User: The target is a bacterial protein containing an ATP synthase F1 delta/epsilon subunit N-terminal domain: MINCIITSFKKTIVYKNVQNIILPAFSGQMQILPGHAESFILLRKGNIFLRQLNKEDEIIQNINGECHIKNDVVTIIL

The starting binder is a nanobody, numbered sequentially along its chain: QVQLVESGGGSVQAGGSLRLSCAASGYTSSIAVMAWFRQAPGKGDERVAVIITITDFTNYADSVKGRFTISQDNAKNTVYLQMNSLKPEDTALYYCASALYRDGKESEYNWGQGTQVTVSS

Predicted starting complex, target first:
Amino acid sequence: MINCIITSFKKTIVYKNVQNIILPAFSGQMQILPGHAESFILLRKGNIFLRQLNKEDEIIQNINGECHIKNDVVTIIL
Amino acid sequence: QVQLVESGGGSVQAGGSLRLSCAASGYTSSIAVMAWFRQAPGKGDERVAVIITITDFTNYADSVKGRFTISQDNAKNTVYLQMNSLKPEDTALYYCASALYRDGKESEYNWGQGTQVTVSS
């Protein structure tokens, strides 16, 4: 499972128990699954999709930022 | 109640360095994010640096990249801002901020009182 931290200008939200994340990387959409190697990803404007266990999917719109992946923690700094 | 106490501000000539500290206390859950903001006269707030405390991932405003470094001391629940090659444009009130690690809830930042940095030509 993945934990995701999204930090906007003055707010932070955490999503625990995320099954997968789809990111709007400059190279195109990319999917992040548990076990993904450490990575630094630049995001273009687009949607982030989070699938959580036993919850409705989350869609986060109009994101433009930087993403870091390490040890099943996905951090997005806007 | 989370409390953040900044220190290390002061006056310095352009080209000089300062190191700010922010000590956190009174938290009831893990801290997810620590950040430094600044407000210059006549300008809105700028987030100058942020650190994700569990991974040490950092990010900087373009205006300070290569000059400022955010770091943390996990044992002391303290974050630092090392400011090198200071410019008069860096003159501002610098605030520390934190957000808690809480599932499914949007956490607004807890704010310190701020510490003044003045850079003269």
């Amino acid at each position: 499972m993945i934990n995701c931290i999204i930090t906007s200008f003055k707010k932070t939200i955490v999503y625990k128990n995320v099954q997968n994340i789809i990111l709007p990387a400059f190279s195109g959409q990319m999917q992040i699954l548990p076990g993904h190697a450490e990575s630094f990803i630049l995001l273009r404007k687009g949607n982030i999709f989070l699938r959580q266990l036993n919850k409705e999917d989350e869609i986060i719109q109009n994101i433009n930022g930087e993403c870091h992946i390490k040890n099943d923690v996905v951090t997005i700094i806007l | 109640q989370v409390q953040l106490v900044e220190s290390g501000g002061g006056s310095v000539q352009a080209g000089g360095s300062l190191r700010l500290s922010c000590a956190a206390s009174g938290y009831t859950s893990s801290i997810a994010v620590m950040a430094w903001f600044r407000q210059a006269p006549g300008k809105g707030d700028e987030r100058v640096a942020v650190i994700i405390t569990i991974t040490d991932f950092t990010n900087y405003a373009d205006s300070v990249k290569g000059r400022f470094t955010i770091s943390q001391d996990n044992a002391k629940n303290t974050v630092y801002l090392q400011m090198n090659s200071l410019k008069p444009e860096d003159t501002a009130l610098y605030y520390c901020a934190s957000a808690l690690y809480r599932d499914g809830k949007e956490s607004e930042y807890n704010w310190g009182q701020g510490t003044q940095v003045t850079v003269s030509s």

Where do they meet?

Expert: Mostly along the target's strands. The binder's CDR3 runs beside target K10 to K16, a lysine-rich stretch, pairing backbones with T12 and V14. CDR2 covers target F40, H68, V73, T75 and I77, while the framework meets the target's F9–K10 loop. Every structure and binding change here is a computational prediction, not an observation.

User: Each step alters the parent, the best design so far. Do Y101G, R102Y and Y109R, all in CDR3, help or hurt?

Expert: Neither, by prediction, so the parent stays. G101 gives up the tyrosine's contacts with target N3, I5 and K16, while R109 adds hydrogen bonds to target T7 and the S8 and F9 backbone. Position 102 only grazes the target either way. Losses and gains may cancel.

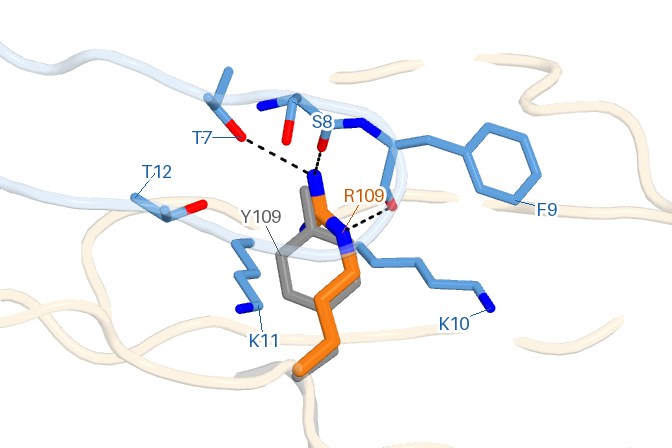
Y109R beside target T7 to T12, with the old side chain gray, the new one orange and target residues blue. Each close-up shows one of several predicted models, with close polar atoms joined by dashes; the text goes by what most predictions agree on, which may be fewer bonds.

User: Is the CDR1 variant V33S predicted to bind more strongly?

Expert: No, it appears to bind more weakly. Valine rests against target T7 and T12, whereas serine only hydrogen-bonds to T12. That bond probably cannot repay the lost nonpolar contact, and V33 stays.

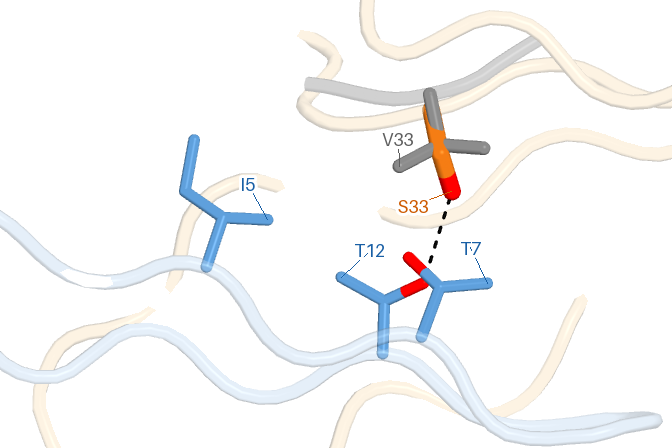
V33S with target I5, T7 and T12.

User: Characterise the effect of F57Y in CDR2 with S107T in CDR3.

Expert: Neutral: predicted binding is unaltered, and neither is kept. Y57 retains the ring's contacts with target F40, H68 and I77, loses T75, and hydrogen-bonds to E66. T107 preserves the backbone bond to target T12.

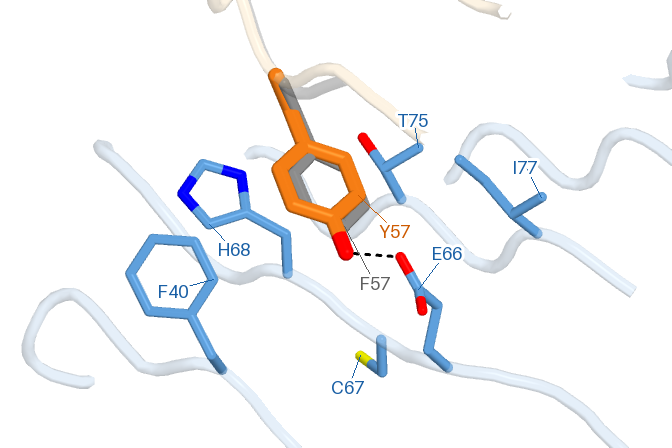
F57Y with target F40, E66, H68, T75 and I77.

User: In which direction does S107T alone push binding?

Expert: Nowhere; the prediction stays put, as does the parent. Serine and threonine both hold target T12 through the backbone, so the extra methyl seems to add nothing. This suggests F57Y is roughly neutral in that parent too.

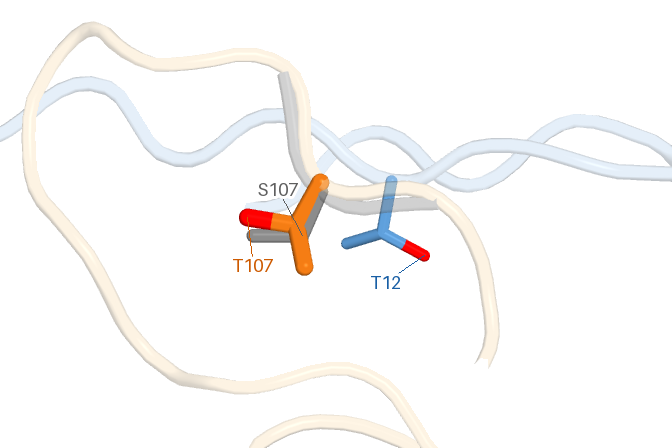
S107T with target T12.

User: Do T55N in CDR2 and Y109I help or hurt?

Expert: They hurt predicted binding badly and are dropped. Threonine sits against target V73, which asparagine merely brushes. I109 keeps target K10 but loses K11. Elsewhere, binder R47, V50 and I54 lose contacts, so the interface seems to loosen broadly, though neither change can be singled out.

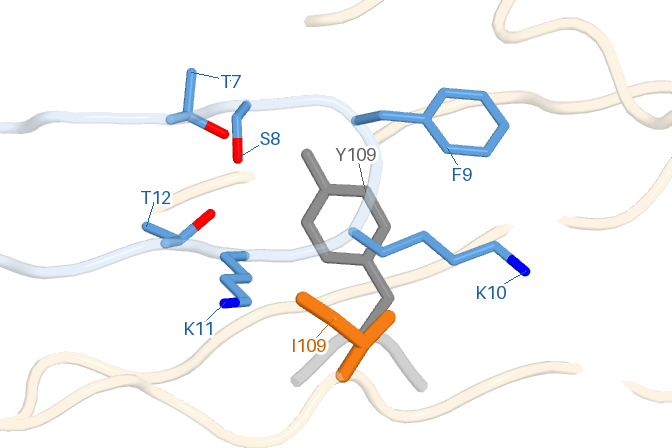
Y109I with target T7 to T12.

User: Is the Y101D variant predicted to bind more strongly?

Expert: Yes, it appears to, and it becomes the parent. Tyrosine hydrogen-bonds to target N3 and lies against I5, V14 and K16. Aspartate keeps V14 and forms a salt bridge with K16, while binder Y109 gains a backbone bond to target K10. Pairing with the lysine's charge seems worth more than the ring's broad contact.

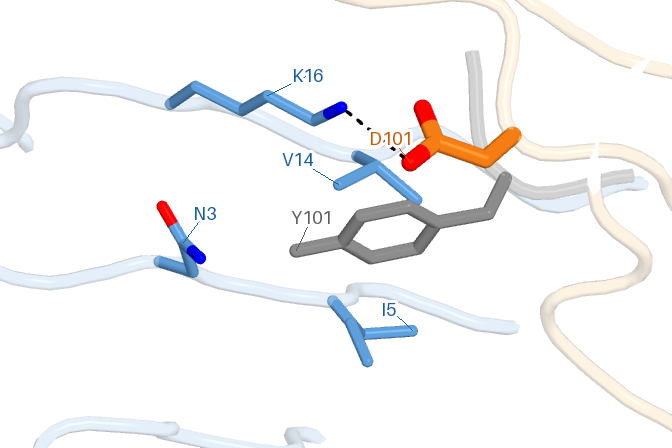
Y101D with target N3, I5, V14 and K16.

User: Characterise the effect of E106F in CDR3.

Expert: Unfavourable: predicted binding suffers, so E106 stays. Both side chains touch target K11 and I13, but only glutamate makes a salt bridge with K11. Losing that charge pair is the likely cost.

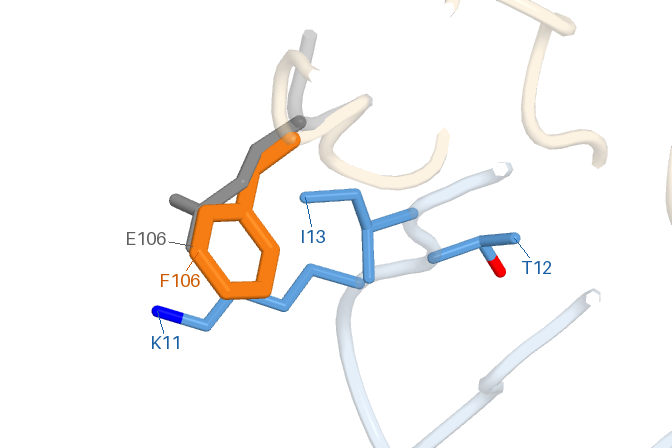
E106F with target K11, T12 and I13.

User: In which direction does D101E push binding?

Expert: Downward, in the prediction, so D101 remains. Glutamate keeps the salt bridge to target K16 and the contact with V14, and even lies against K16. The contacts don't explain the loss, though a longer, more flexible side chain may cost more to hold in place.

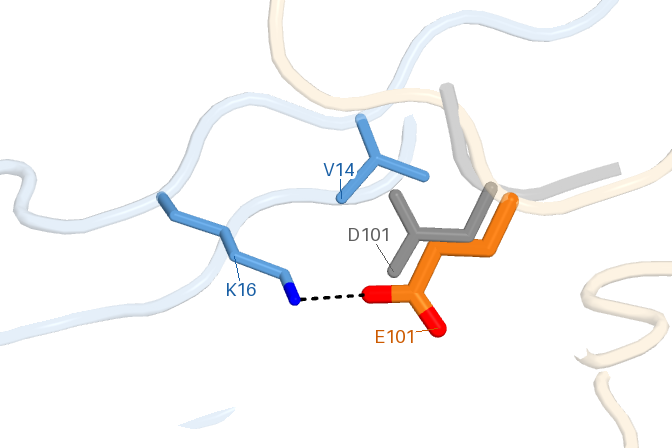
D101E with target V14 and K16.

User: Do V33E and E106F together help or hurt?

Expert: They hurt in the model, and both are discarded. E33 adds hydrogen bonds to target T7 and T12 but puts a charge where valine sat, and F106 again forfeits the bridge to target K11. Since E106F is unfavourable alone, V33E's share is unclear; it does not rescue the design.

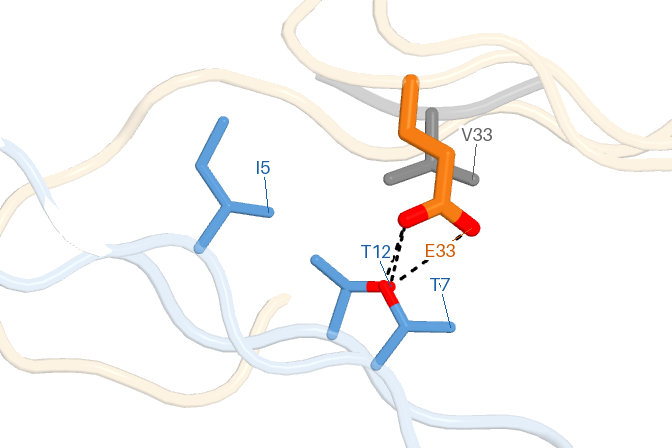
V33E with target I5, T7 and T12.

User: Is the variant with T28L in CDR1 and D101E predicted to bind more strongly?

Expert: No, it appears to bind far more weakly, and the parent stands. E101 still bridges to target K16, while binder Y109 loses its backbone bond to target K10. The drop exceeds that of D101E alone, which implicates T28L here. Yet neither residue at 28 steadily touches the target, so any effect is presumably indirect.

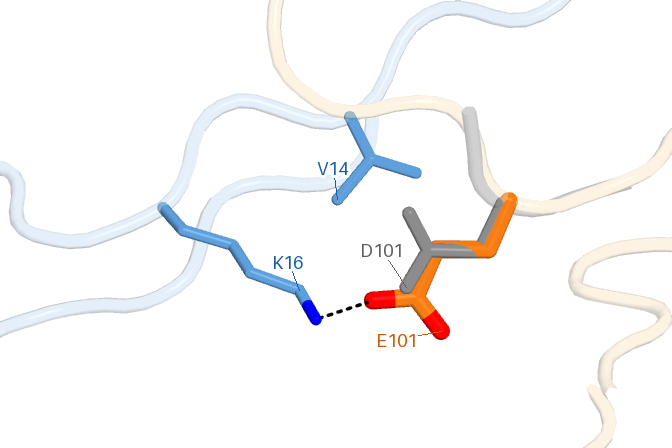
D101E beside target V14 and K16.

User: Characterise the effect of N59M in CDR2 with G104M in CDR3.

Expert: Unfavourable: modelled binding suffers, and neither is kept. M59 still touches target E66 and I77 but cannot make asparagine's hydrogen bond to E66. M104 keeps the backbone pairing with target V14 and reaches Y15 and K55. The lost bond may matter, but the changes aren't separated.

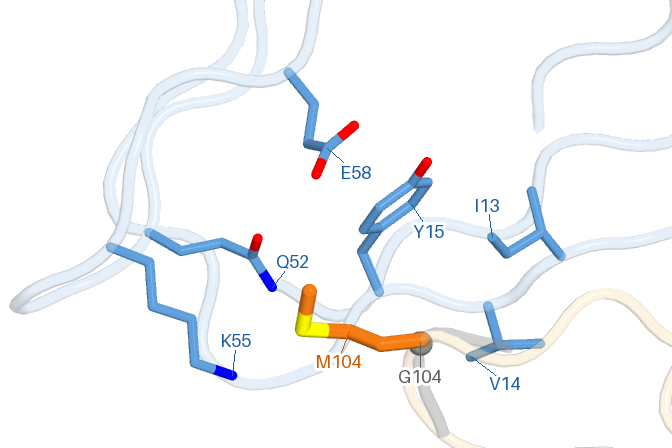
G104M with target I13, V14, Y15, Q52, K55 and E58.

User: In which direction do T28I and A32V in CDR1, with A99N in CDR3, push binding?

Expert: Nowhere; computed binding holds level and the parent is unchanged. I28 has no steady target contact. V32 reaches target I5, where alanine only skims V14, and N99 adds a hydrogen bond to target T12. Binder Y109 meanwhile loses bonds to target T7 and K10, perhaps offsetting those gains.

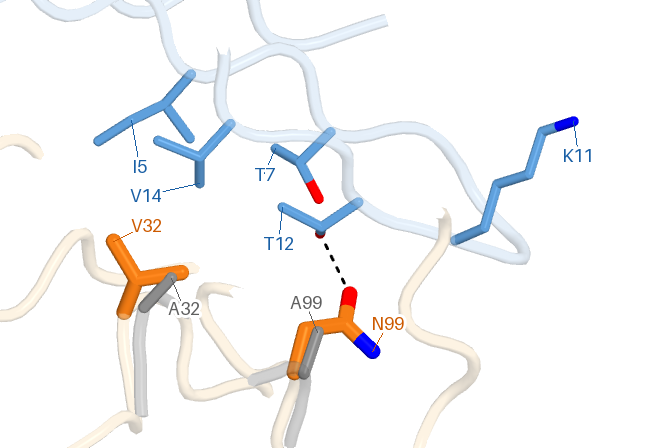
A99N and A32V with target I5, T7, K11, T12 and V14.

User: Do F57Q, G104V and S107Q help or hurt?

Expert: They are predicted to hurt, so none is kept. Q57 hydrogen-bonds to target H68 but loses the ring's contact with F40, and binder N59 lets go of target E66. V104 and Q107 simply maintain the backbone bonds to target V14 and T12. The missing aromatic ring is a plausible cause, but is not isolated.

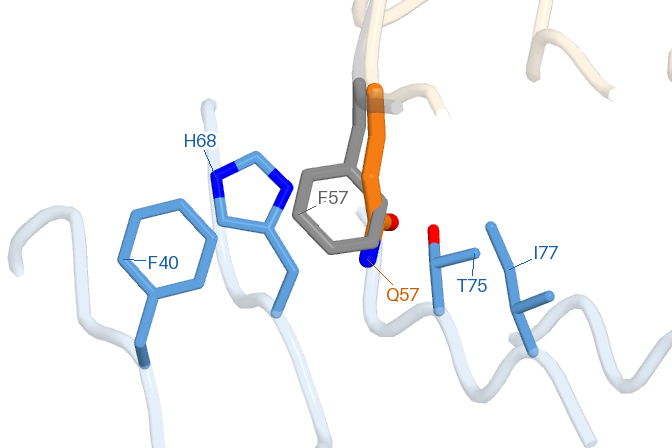
F57Q with target F40, H68, T75 and I77.

User: Is the CDR3 variant with S107L and E108Y predicted to bind more strongly?

Expert: No, it appears weaker and is set aside. L107 keeps the backbone bond to target T12, and Y108, like the glutamate, hardly reaches target K10 and K11. The added bulk gains no contact, and removing an acid near those lysines may weaken longer-range attraction.

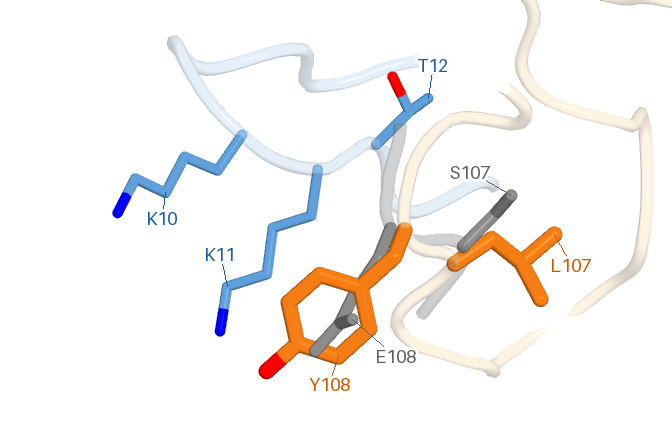
S107L and E108Y with target K10, K11 and T12.

User: Characterise the effect of V33T with D101Y.

Expert: Unfavourable: expected binding suffers, and the parent holds. T33 hydrogen-bonds to target T7 and T12 in place of valine's nonpolar contact with T12. Y101 regains target I5 but surrenders the K16 salt bridge. Undoing the earlier gain at 101 could account for the loss by itself.

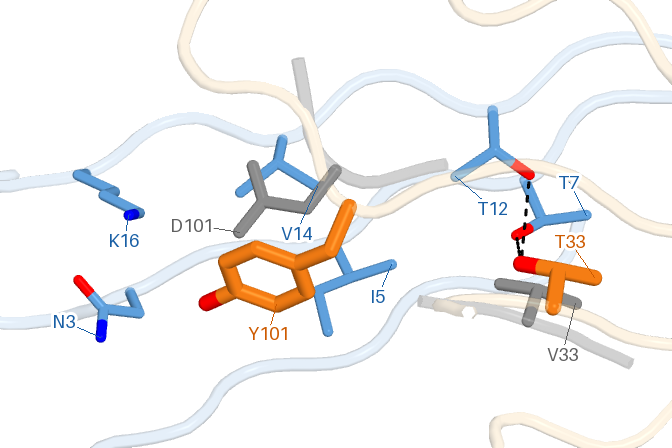
D101Y and V33T with target N3, I5, T7, T12, V14 and K16.

User: In which direction do A32V and Y109M push binding?

Expert: Upward, by prediction, making this the new parent. V32 settles against target I5 and V14, a nonpolar patch that alanine scarcely reaches. M109 gives up tyrosine's contacts with target T7, S8 and F9, but still lies along K10 and bonds to its backbone. Filling the patch may help, though A32V also appears in a neutral step, so the credit belongs to the pair.

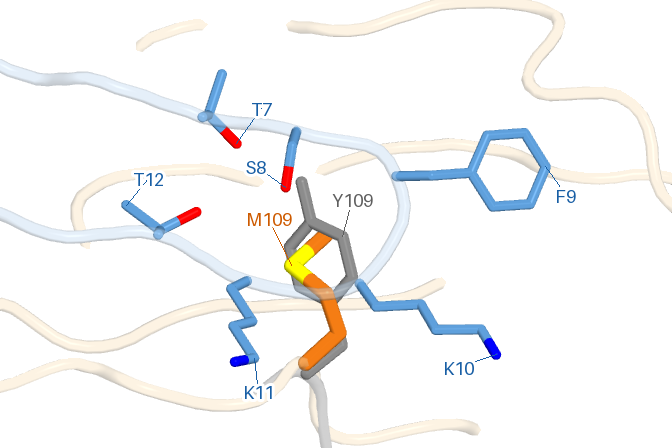
Y109M with target T7 to T12.

User: Do F57Y, A99T and G104R help or hurt?

Expert: They help predicted binding, and all are carried forward. Y57 keeps phenylalanine's contacts and hydrogen-bonds to target E66. T99 adds a hydrogen bond to target T12, which alanine only touches. R104 retains the backbone pairing with target V14, lies against Y15, hydrogen-bonds to Q52 and the K16 backbone, and forms a salt bridge with E58. Arginine is a tempting explanation, since F57Y looked neutral earlier, but nothing isolates it.

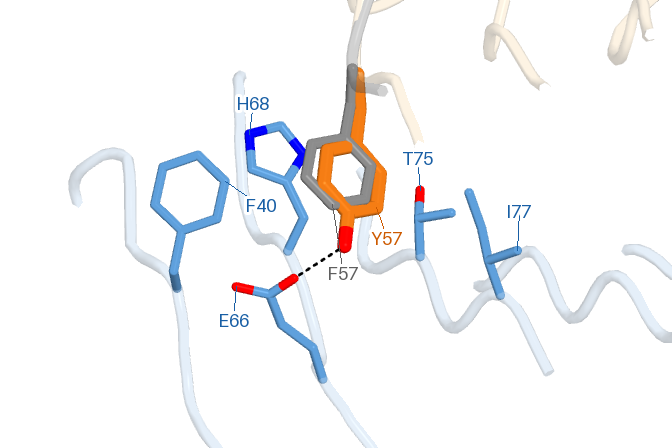
F57Y with target F40, E66, H68, T75 and I77.

User: Which design is best overall?

Expert: This one, carrying A32V, F57Y, A99T, Y101D, G104R and Y109M. It has a confidently modelled interface and is predicted to bind far better than the start: QVQLVESGGGSVQAGGSLRLSCAASGYTSSIVVMAWFRQAPGKGDERVAVIITITDYTNYADSVKGRFTISQDNAKNTVYLQMNSLKPEDTALYYCASTLDRDRKESEMNWGQGTQVTVSS

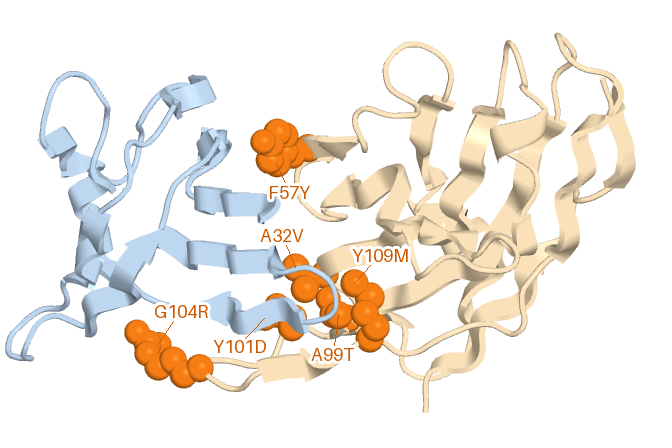
The final complex, with the target pale blue, the binder pale orange and side chains that differ from the start as orange spheres.

User: What does this target want from a binder?

Expert: The predictions favor a CDR3 that pairs its backbone with target K10, T12 and V14 and matches the nearby charges. The clearest evidence is for binder D101 facing target K16, E106 facing target K11, and nonpolar V33 against target T12.

With support only from combined changes, they favor binder V32 against target I5, T99 at target T12, R104 reaching target E58, M109 along target K10, and an aromatic ring at 57 over target F40, H68 and I77. Binder I52 against target T75 and I77, and framework F37, D45, R47 and W111 around the target's F9–K10 loop, also carry the interface but are never varied.

The predictions argue against serine at binder position 33, tyrosine or glutamate in place of D101, and phenylalanine at 106. T55N with Y109I, and T28L with D101E, are the combinations most to avoid. Extra hydrogen bonds or bulk alone do not ensure better predicted binding.